# Antibody mutations at the surface of a DUF1902 protein

The target is a DUF1902 domain-containing protein from a Gammaproteobacteria bacterium.

Target sequence: MAVRYEPSILYKNFDITPIIRIFDDGTESAAQYIITDVEGNDIGDPVDSLGDACRLIDSLNEMLELDDISETTFAIANKRSA

Starting antibody Fv: VH: QVQLQESGPGLVKPSETLSLTCTVSGGSISGLLIFWGWIRQPPGKGLEWIGSISHSGRTRYNPSLKSRVTISVDTSKNQFSLKMNSMTAADTAVYYCARIQLNYDKPTMKITGAYFDYWGQGTLVTVSS VL: QSALTQPPSVSGAPGQRVAISCTGSSANDLGGMDVHWYQQLPRTAPKLLIYGKDERPSGVPDRFSGSQSGTSASLVITGLQPEDEADYFCQSLDRGGKYHVFGTGTKVTVL

The two are predicted to dock like this:
Amino acid sequence: MAVRYEPSILYKNFDITPIIRIFDDGTESAAQYIITDVEGNDIGDPVDSLGDACRLIDSLNEMLELDDISETTFAIANKRSA
Amino acid sequence: QVQLQESGPGLVKPSETLSLTCTVSGGSISGLLIFWGWIRQPPGKGLEWIGSISHSGRTRYNPSLKSRVTISVDTSKNQFSLKMNSMTAADTAVYYCARIQLNYDKPTMKITGAYFDYWGQGTLVTVSS
Amino acid sequence: QSALTQPPSVSGAPGQRVAISCTGSSANDLGGMDVHWYQQLPRTAPKLLIYGKDERPSGVPDRFSGSQSGTSASLVITGLQPEDEADYFCQSLDRGGKYHVFGTGTKVTVL
């Protein structure tokens, strides 16, 4: 069994790459999608649509941004009090 | 298969700094839905999460410990580390490292939790004069 | 910080069914976050038992099952075996999705 990679789509600093499995009899799977960052780290299992990939990236960014929002708010508050 | 191993001193004097390292084997420390955590358990008591780190260095700390905890990662060595300052007898515990996997709901693709899927064997740290 | 509340102990005879509750506190009310469960055999590290409310990792027998509704979750062991005698912990993220919170732990005794 082989895997074909299609050109990646950039979404919010992540690459979404369609993959198609090619079975021994030459038949092909439906596309699935892998998500990688600029360093090549991935999510593990691929997802089933481009829309799903975008939604997962949005959810990950939202979770990570909670700390970033807190740090930014603290910095703004310190500037206003100085 | 992923395996984790804690290393560091088993005895720490009061007021000194604990330094532990977790070595990850059988898999890469890198992953978008992966964090690396430190957890402790005083003898005969429950589990307490200390903090976690991503492969890119993003940290989160238990608010009750944050003032004296630093977690770091060295991806080239496939390791992450814990430093905890100002140790007291109350900090005597078994210290575990573990892998944290983010979980998401398939219909919505929303992240709904995170769980500890691989644990080290633990190392007892005693704080005594 | 506050822990998730579990009964200190439950017991059952071999072959019986036991259930362990996990409930949020006023500070950590489970807020839509999945509950996960861990088994800790004596003198060993915890081991993932149930994740994502009700998912079993490979190698966990189907006599272990999890469920979650509202502000509480439950771990059920059917067909209780002597090797199930252990401590069991629940765990979730806090309401804000930032901090990990463990339950107080439950000792399961097989009579």
């Amino acid at each position: 069994m082989a895997v074909r990679y299609e050109p990646s789509i950039l979404y919010k600093n992540f690459d979404i790459t369609p993959i198609i499995r090619i079975f021994d009899d030459g038949t092909e799977s439906a596309a699935q999608y892998i998500i990688t960052d600029v360093e090549g780290n991935d999510i593990g299992d691929p997802v089933d649509s481009l829309g799903d990939a975008c939604r997962l990236i949005d959810s990950l960014n939202e979770m990570l941004e909670l700390d970033d929002i807190s740090e930014t708010t603290f910095a703004i508050a310190n500037k206003r009090s100085a | 298969q992923v395996q984790l191993q804690e290393s560091g001193p088993g005895l720490v004097k009061p007021s000194e700094t604990l330094s532990l390292t977790c070595t990850v084997s059988g898999g890469s420390i890198s992953g978008l839905l992966i964090f690396w955590g430190w957890i402790r358990q005083p003898p005969g008591k429950g589990l307490e999460w200390i903090g976690s780190i991503s492969h890119s260095g993003r940290t989160r700390y238990n608010p009750s410990l944050k003032s004296r905890v630093t977690i770091s990662v060295d991806t080239s060595k496939n390791q992450f580390s814990l430093k905890m300052n100002s140790m007291t007898a109350a900090d005597t515990a078994v210290y575990y490292c573990a892998r944290i996997q983010l979980n998401y709901d398939k219909p919505t693709m929303k992240i709904t939790g995170a769980y500890f899927d691989y644990w080290g064997q633990g190392t007892l740290v005693t704080v005594s004069s | 910080q506050s822990a998730l509340t579990q009964p200190p102990s439950v017991s059952g005879a071999p072959g019986q069914r036991v259930a362990i509750s996990c409930t949020g506190s006023s500070a950590n009310d489970l807020g839509g976050m999945d509950v996960h469960w861990y088994q800790q055999l004596p003198r060993t590290a915890p081991k993932l038992l149930i994740y994502g409310k009700d998912e079993r990792p490979s190698g966990v027998p189907d006599r272990f099952s999890g469920s979650q509704s509202g502000t509480s979750a439950s771990l059920v062991i059917t067909g209780l075996q002597p090797e199930d005698e252990a401590d069991y912990f629940c765990q979730s993220l806090d309401r804000g999705g930032k901090y990990h919170v463990f339950g107080t732990g439950t000792k399961v005794t097989v009579l």

All structures and mutation effects here are computed rather than measured. Numbering is sequential along each chain; H: and L: mark the antibody's heavy and light chains, and target residues have no prefix.

## The target helix around L56, L60 and M63

The mutant H:L33F/H:Y104L/H:T108I/H:I111E scores far below the starting design. No reliable pose emerges. Originally, H:L33 rests on I43 and L60, H:Y104 on L56, and H:I111 on S59, L60 and M63. Placing a charged glutamate against this largely nonpolar helix face is a plausible cost.

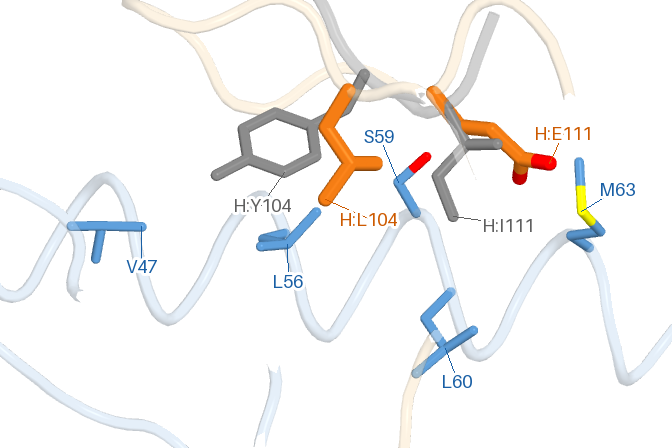
H:I111E and H:Y104L laid onto the earlier pose near L56, S59, L60 and M63, with old side chains gray, new ones orange and target residues blue. Only one of the repeated predictions is pictured each time, with dashes for its possible hydrogen bonds; some don't hold up in repeat predictions, and the text doesn't count them.

H:S30D/H:G31N/H:L33Y/H:L102D is predicted to be strongly deleterious, again without a dependable pose. Tyrosine may crowd the space H:L33 fills, while aspartate is a poor substitute for H:L102 against the nonpolar M63.

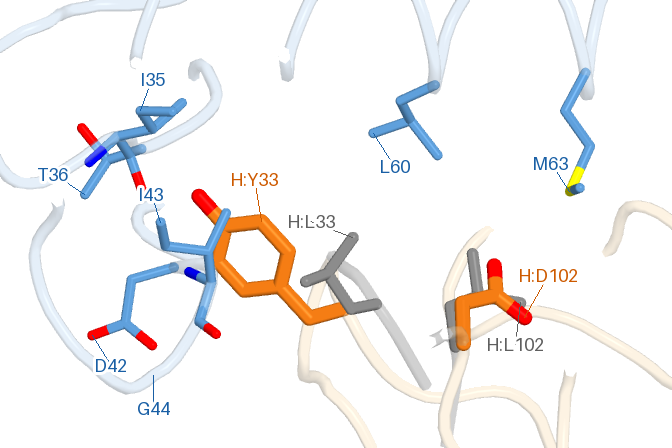
H:L33Y and H:L102D laid onto the earlier pose near I43, L60 and M63.

H:R58L/H:L102T/H:T108V/H:M109F is computed to be very unfavorable. H:L58 packs on L66 but gives up the arginine's hydrogen bond to the L64 backbone and salt bridge to D68. H:F109 keeps the methionine's contacts with V47, D52 and L56 but loses R55. Either loss may contribute.

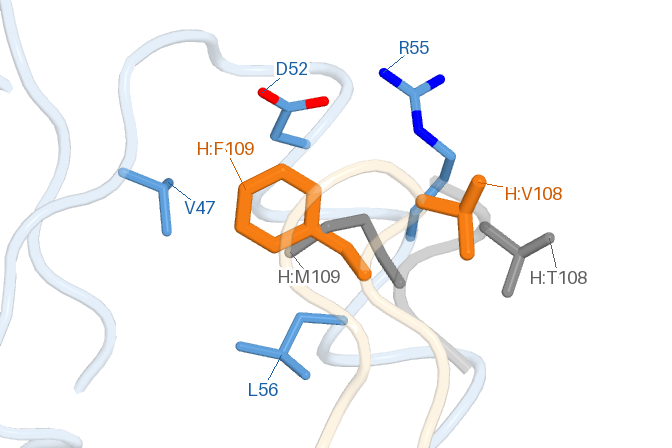
H:M109F and H:T108V beside V47, D52, R55 and L56.

## The N41–I43 loop and the neighboring helix

H:L32E/H:R60S/H:K110R/L:L93F scores well below the starting design. H:L32 nestles among F14, I35, T36, D37 and N41–I43, and forms a backbone hydrogen bond with D42. Glutamate retains only packing on D42 and I43, and the pose shifts. A negative charge probably suits neither the hydrophobic residues nor the aspartates here.

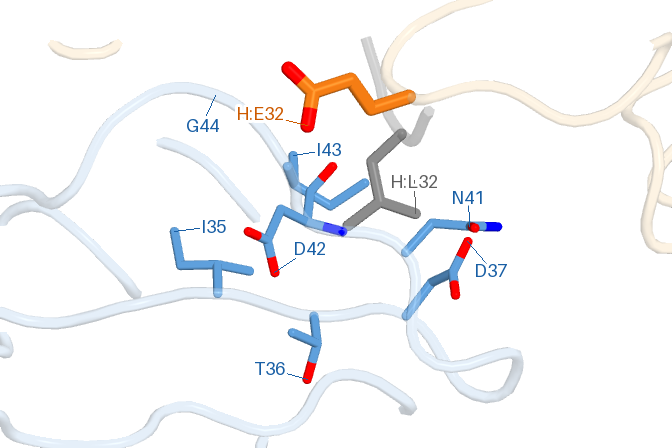
H:L32E beside I35, T36, D37 and N41–I43.

The mutant H:G31R/H:R60G/H:L102F/H:K110N is predicted to be highly deleterious. H:R31 gains a salt bridge to D42 and H:F102 still meets M63, while H:S30 loses its hydrogen bond to N41 and position H:60 loses its light contact with the target. The cause is unclear, but a new salt bridge does not guarantee a gain.

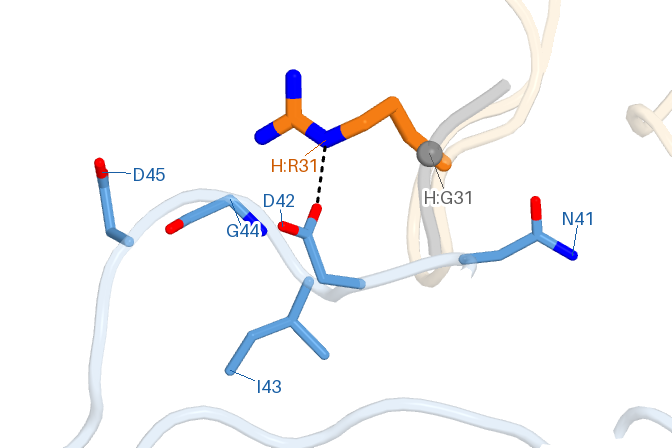
H:G31R beside N41, D42 and I43.

For H:I111S/L:L93E, the computed effect is strongly unfavorable, and the pose is uncertain. Serine likely cannot cover L60 and M63 as isoleucine does, and glutamate adds charge where L:L93 grazes M63.

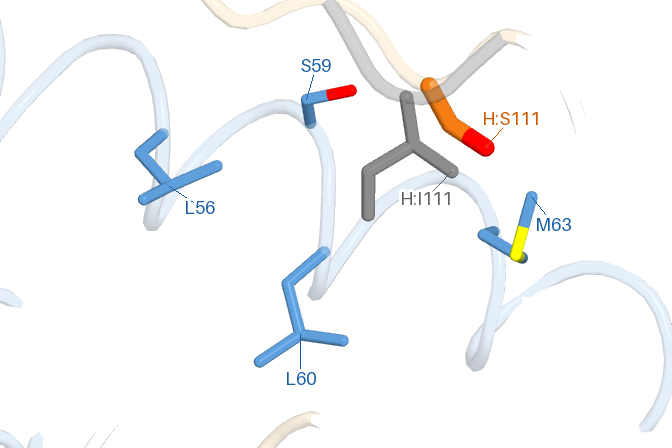
H:I111S laid onto the earlier pose near L56, S59, L60 and M63.

H:H55R/H:L102A/H:I111T/L:G97E scores far below the starting design. No pose is trustworthy. The mutations replace a histidine that hydrogen bonds to N41 and shrink both H:L102 and H:I111, plausibly leaving M63 poorly covered.

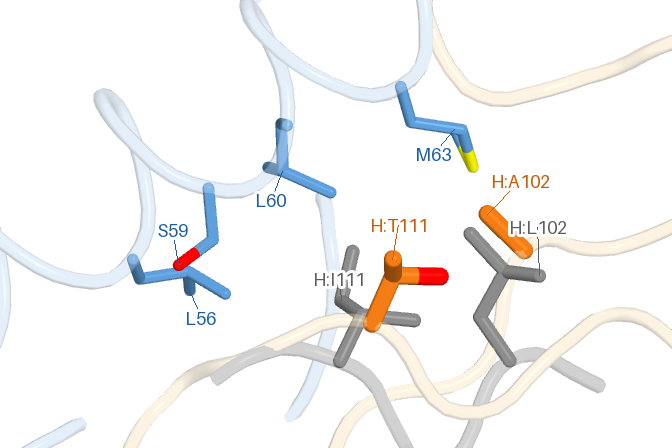
H:I111T and H:L102A beside L56, S59, L60 and M63.

H:S30G/H:I100L/H:T108S/L:M33N is predicted to be beneficial and becomes the best design so far. Glycine gives up the hydrogen bond to N41, so that bond appears dispensable; the other mutated positions have little or no target contact. Elsewhere, H:F35 takes over from H:I111 on M63, and L:K98 hydrogen bonds to the L66 backbone. The benefit may be indirect and cannot be assigned to one mutation.

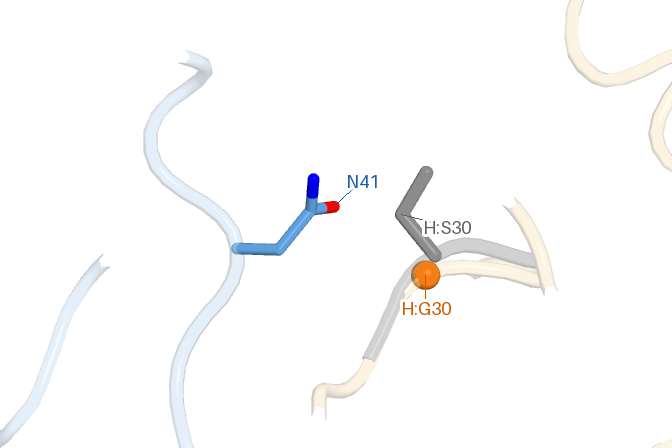
H:S30G beside N41.

## The helix end and the D67–D68 loop

H:G31L/H:R60N/H:S108T/L:G31E scores below the best design so far. In that design, H:R60 hydrogen bonds to the M63 backbone and forms a salt bridge with D67. The shorter, neutral asparagine only packs on D67, which may account for some of the decline.

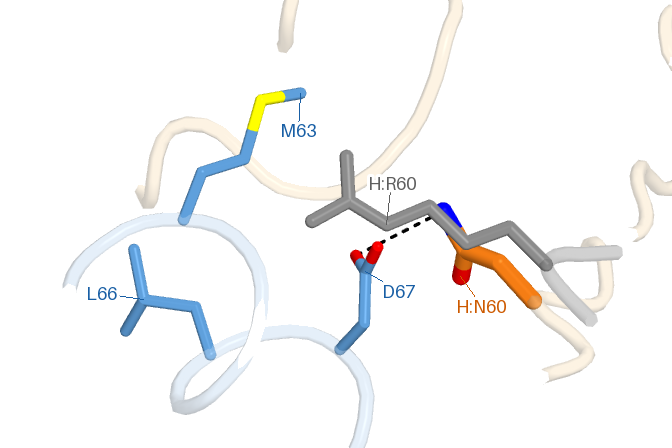
H:R60N beside M63, L66 and D67.

H:T59S/H:L102K is computed to be unfavorable. H:S59 gains a backbone hydrogen bond with D68, but H:K102 abandons the leucine's packing on M63, and H:F35 loses M63 too. Uncovering this methionine seems to outweigh the added polar contacts.

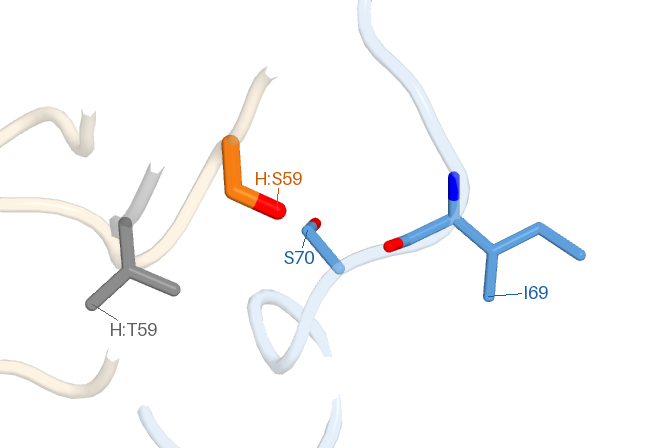
H:T59S with I69 and S70.

A strongly deleterious effect is predicted for H:L32N/H:R58K/H:R60K/H:Y104H, which has no reliable pose. Asparagine replaces the extensively packed H:L32, and histidine offers L56 a smaller ring. The lysines preserve charge but may not reproduce the arginines' hydrogen bonds to the M63 and L64 backbone.

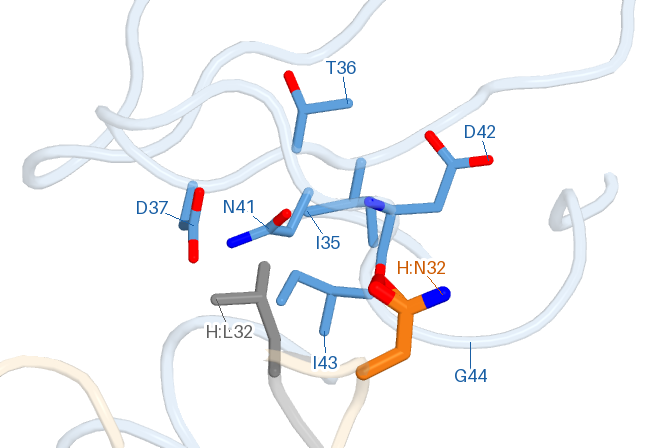
H:L32N beside I35, T36, D37 and N41–I43.

H:S54N/H:R60F scores above the best design so far and takes its place. H:F60 surrenders the arginine's polar contacts and only brushes M63, while H:N54 grazes L64. However, H:F35 now packs on L64, H:I111 returns to M63, and H:R58 hydrogen bonds to the L66 backbone. A better fit of these neighbors may explain the gain.

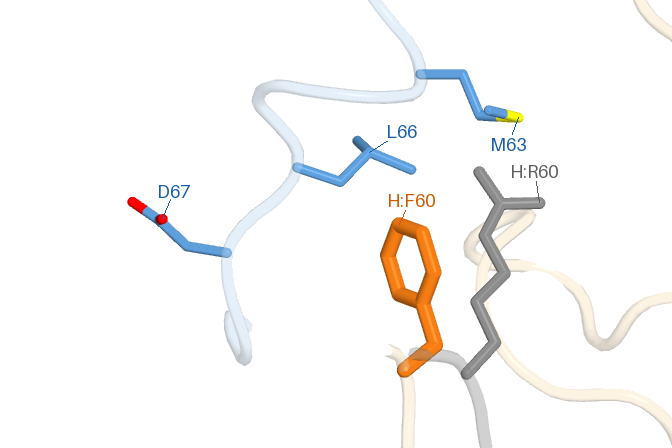
H:R60F beside M63, L66 and D67.

## Contacts at both ends of the site

H:G30Y/H:Y104T/L:G96N/L:G97A is computed to be highly unfavorable. H:Y30 packs on N41, but H:T104 scarcely reaches L56, and the light-chain positions lose their slight contact with L66. The pose shifts, and H:R58 and L:K98 lose hydrogen bonds to the target backbone. Added bulk or lost aromatic packing could be responsible.

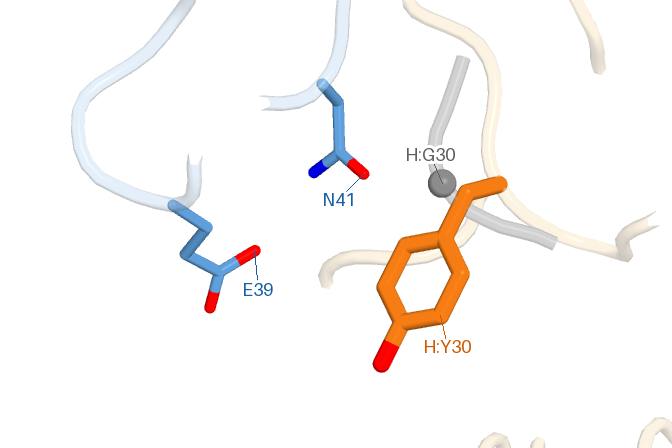
H:G30Y beside E39 and N41.

H:R58N/H:T112Q/H:F116L/L:D34P is predicted to be beneficial, and all four mutations carry forward. Of these positions, only H:58 steadily touches the target. Asparagine still packs on L64 but trades the arginine's bonds to the L64 and L66 backbone for one to D67. H:T59 gains a backbone hydrogen bond with D68, and H:F60 settles onto M63 and D67. The shorter side chain may let these loops approach, though the other mutations could also contribute.

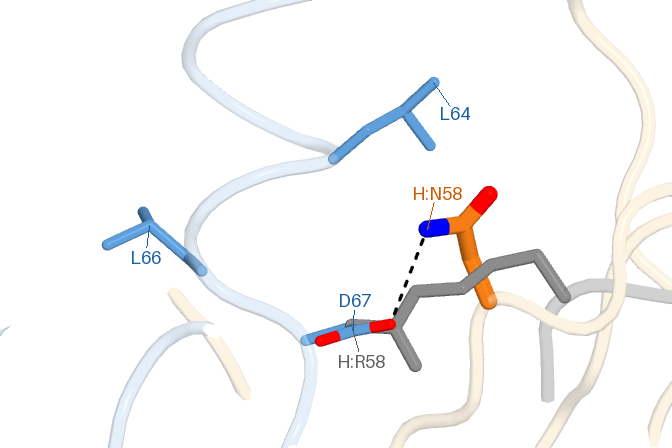
H:R58N beside L64, L66 and D67.

The mutant H:N58S/H:F60L/H:M109V/H:I111N scores far below the best design so far. With no dependable pose, its contacts are unknown. Valine probably cannot span V47, D52, R55 and L56 like methionine, asparagine puts a polar group against L56 and L60, and both residues facing D67 shrink.

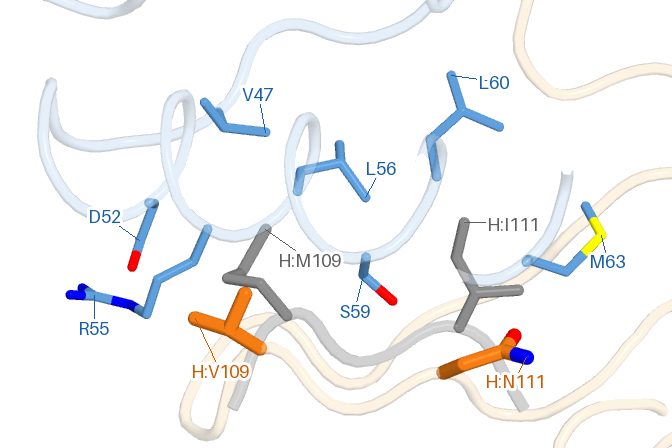
H:M109V and H:I111N laid onto the earlier pose near V47, D52, R55, L56, S59 and L60.

H:L33G/H:T59D is predicted to be strongly deleterious. Glycine loses L60 and hardly touches I43, while neighboring H:L32 slips from I35, T36 and N41, suggesting that the leucines work together. H:D59 loses the backbone bond with D68 and brings negative charge toward an acidic loop.

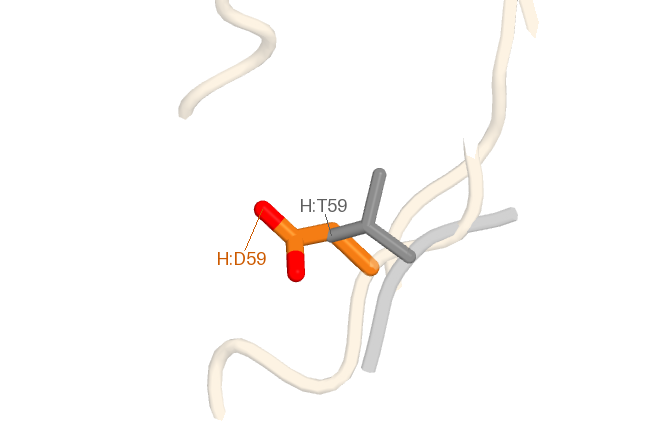
Close-up of H:T59D, with no target residue near enough to be drawn.

The computed effect of H:F60R/H:Y104N/H:S108G/H:K110R is unfavorable. H:R60 restores its bonds to M63 and D67, but H:N58 loses D67 and H:T59 loses D68, so the arginine may compete with its neighbors. H:N104 also gives up most contact with L56.

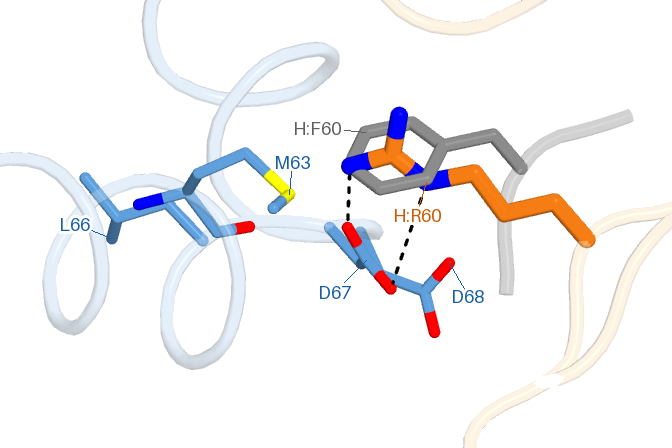
H:F60R beside M63, L66, D67 and D68.

## The whole interface

The best design overall combines H:S30G/H:I100L/H:T108S/L:M33N, H:S54N/H:R60F and H:R58N/H:T112Q/H:F116L/L:D34P. It scores far above the starting design, and its interface is predicted with confidence.

Final sequence: VH: QVQLQESGPGLVKPSETLSLTCTVSGGSIGGLLIFWGWIRQPPGKGLEWIGSINHSGNTFYNPSLKSRVTISVDTSKNQFSLKMNSMTAADTAVYYCARLQLNYDKPSMKIQGAYLDYWGQGTLVTVSS VL: QSALTQPPSVSGAPGQRVAISCTGSSANDLGGNPVHWYQQLPRTAPKLLIYGKDERPSGVPDRFSGSQSGTSASLVITGLQPEDEADYFCQSLDRGGKYHVFGTGTKVTVL

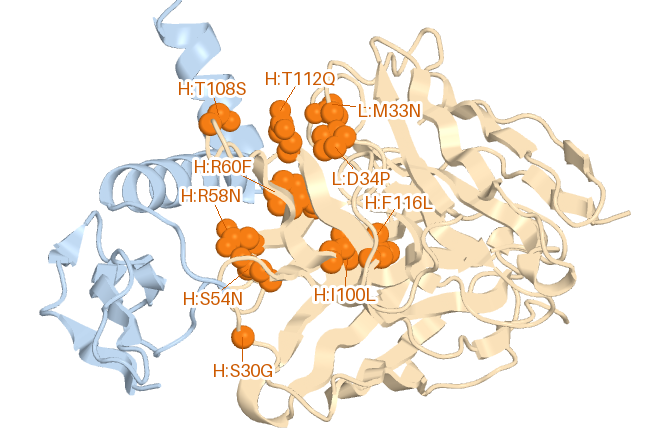
The final complex, with the target pale blue, the antibody pale orange and side chains that differ from the start as orange spheres.

Because mutations come in groups, preferences at single positions are inferences. The predictions favor leucines at H:32 and H:33, covering the patch formed by F14, I35, I43 and L60. Along the target helix, they favor substantial nonpolar or aromatic side chains: H:M109 and H:Y104 at L56, H:I111 at L56 and L60, and H:L102, H:F35 and H:F60 around M63.

At the acidic loop, the favored arrangement has asparagine at H:58 bonding to D67, backbone hydrogen bonds from H:T59 and H:Y61 to D68, and salt bridges from H:K66 to D68 and from L:K98 to D68 and E71.

The predictions disfavor mutants that shrink the hydrophobic anchors or make them polar, especially at H:32, H:102 and H:111. They also argue against adding acidic residues beside the target's aspartates, and against gaining a salt bridge at the expense of neighboring contacts.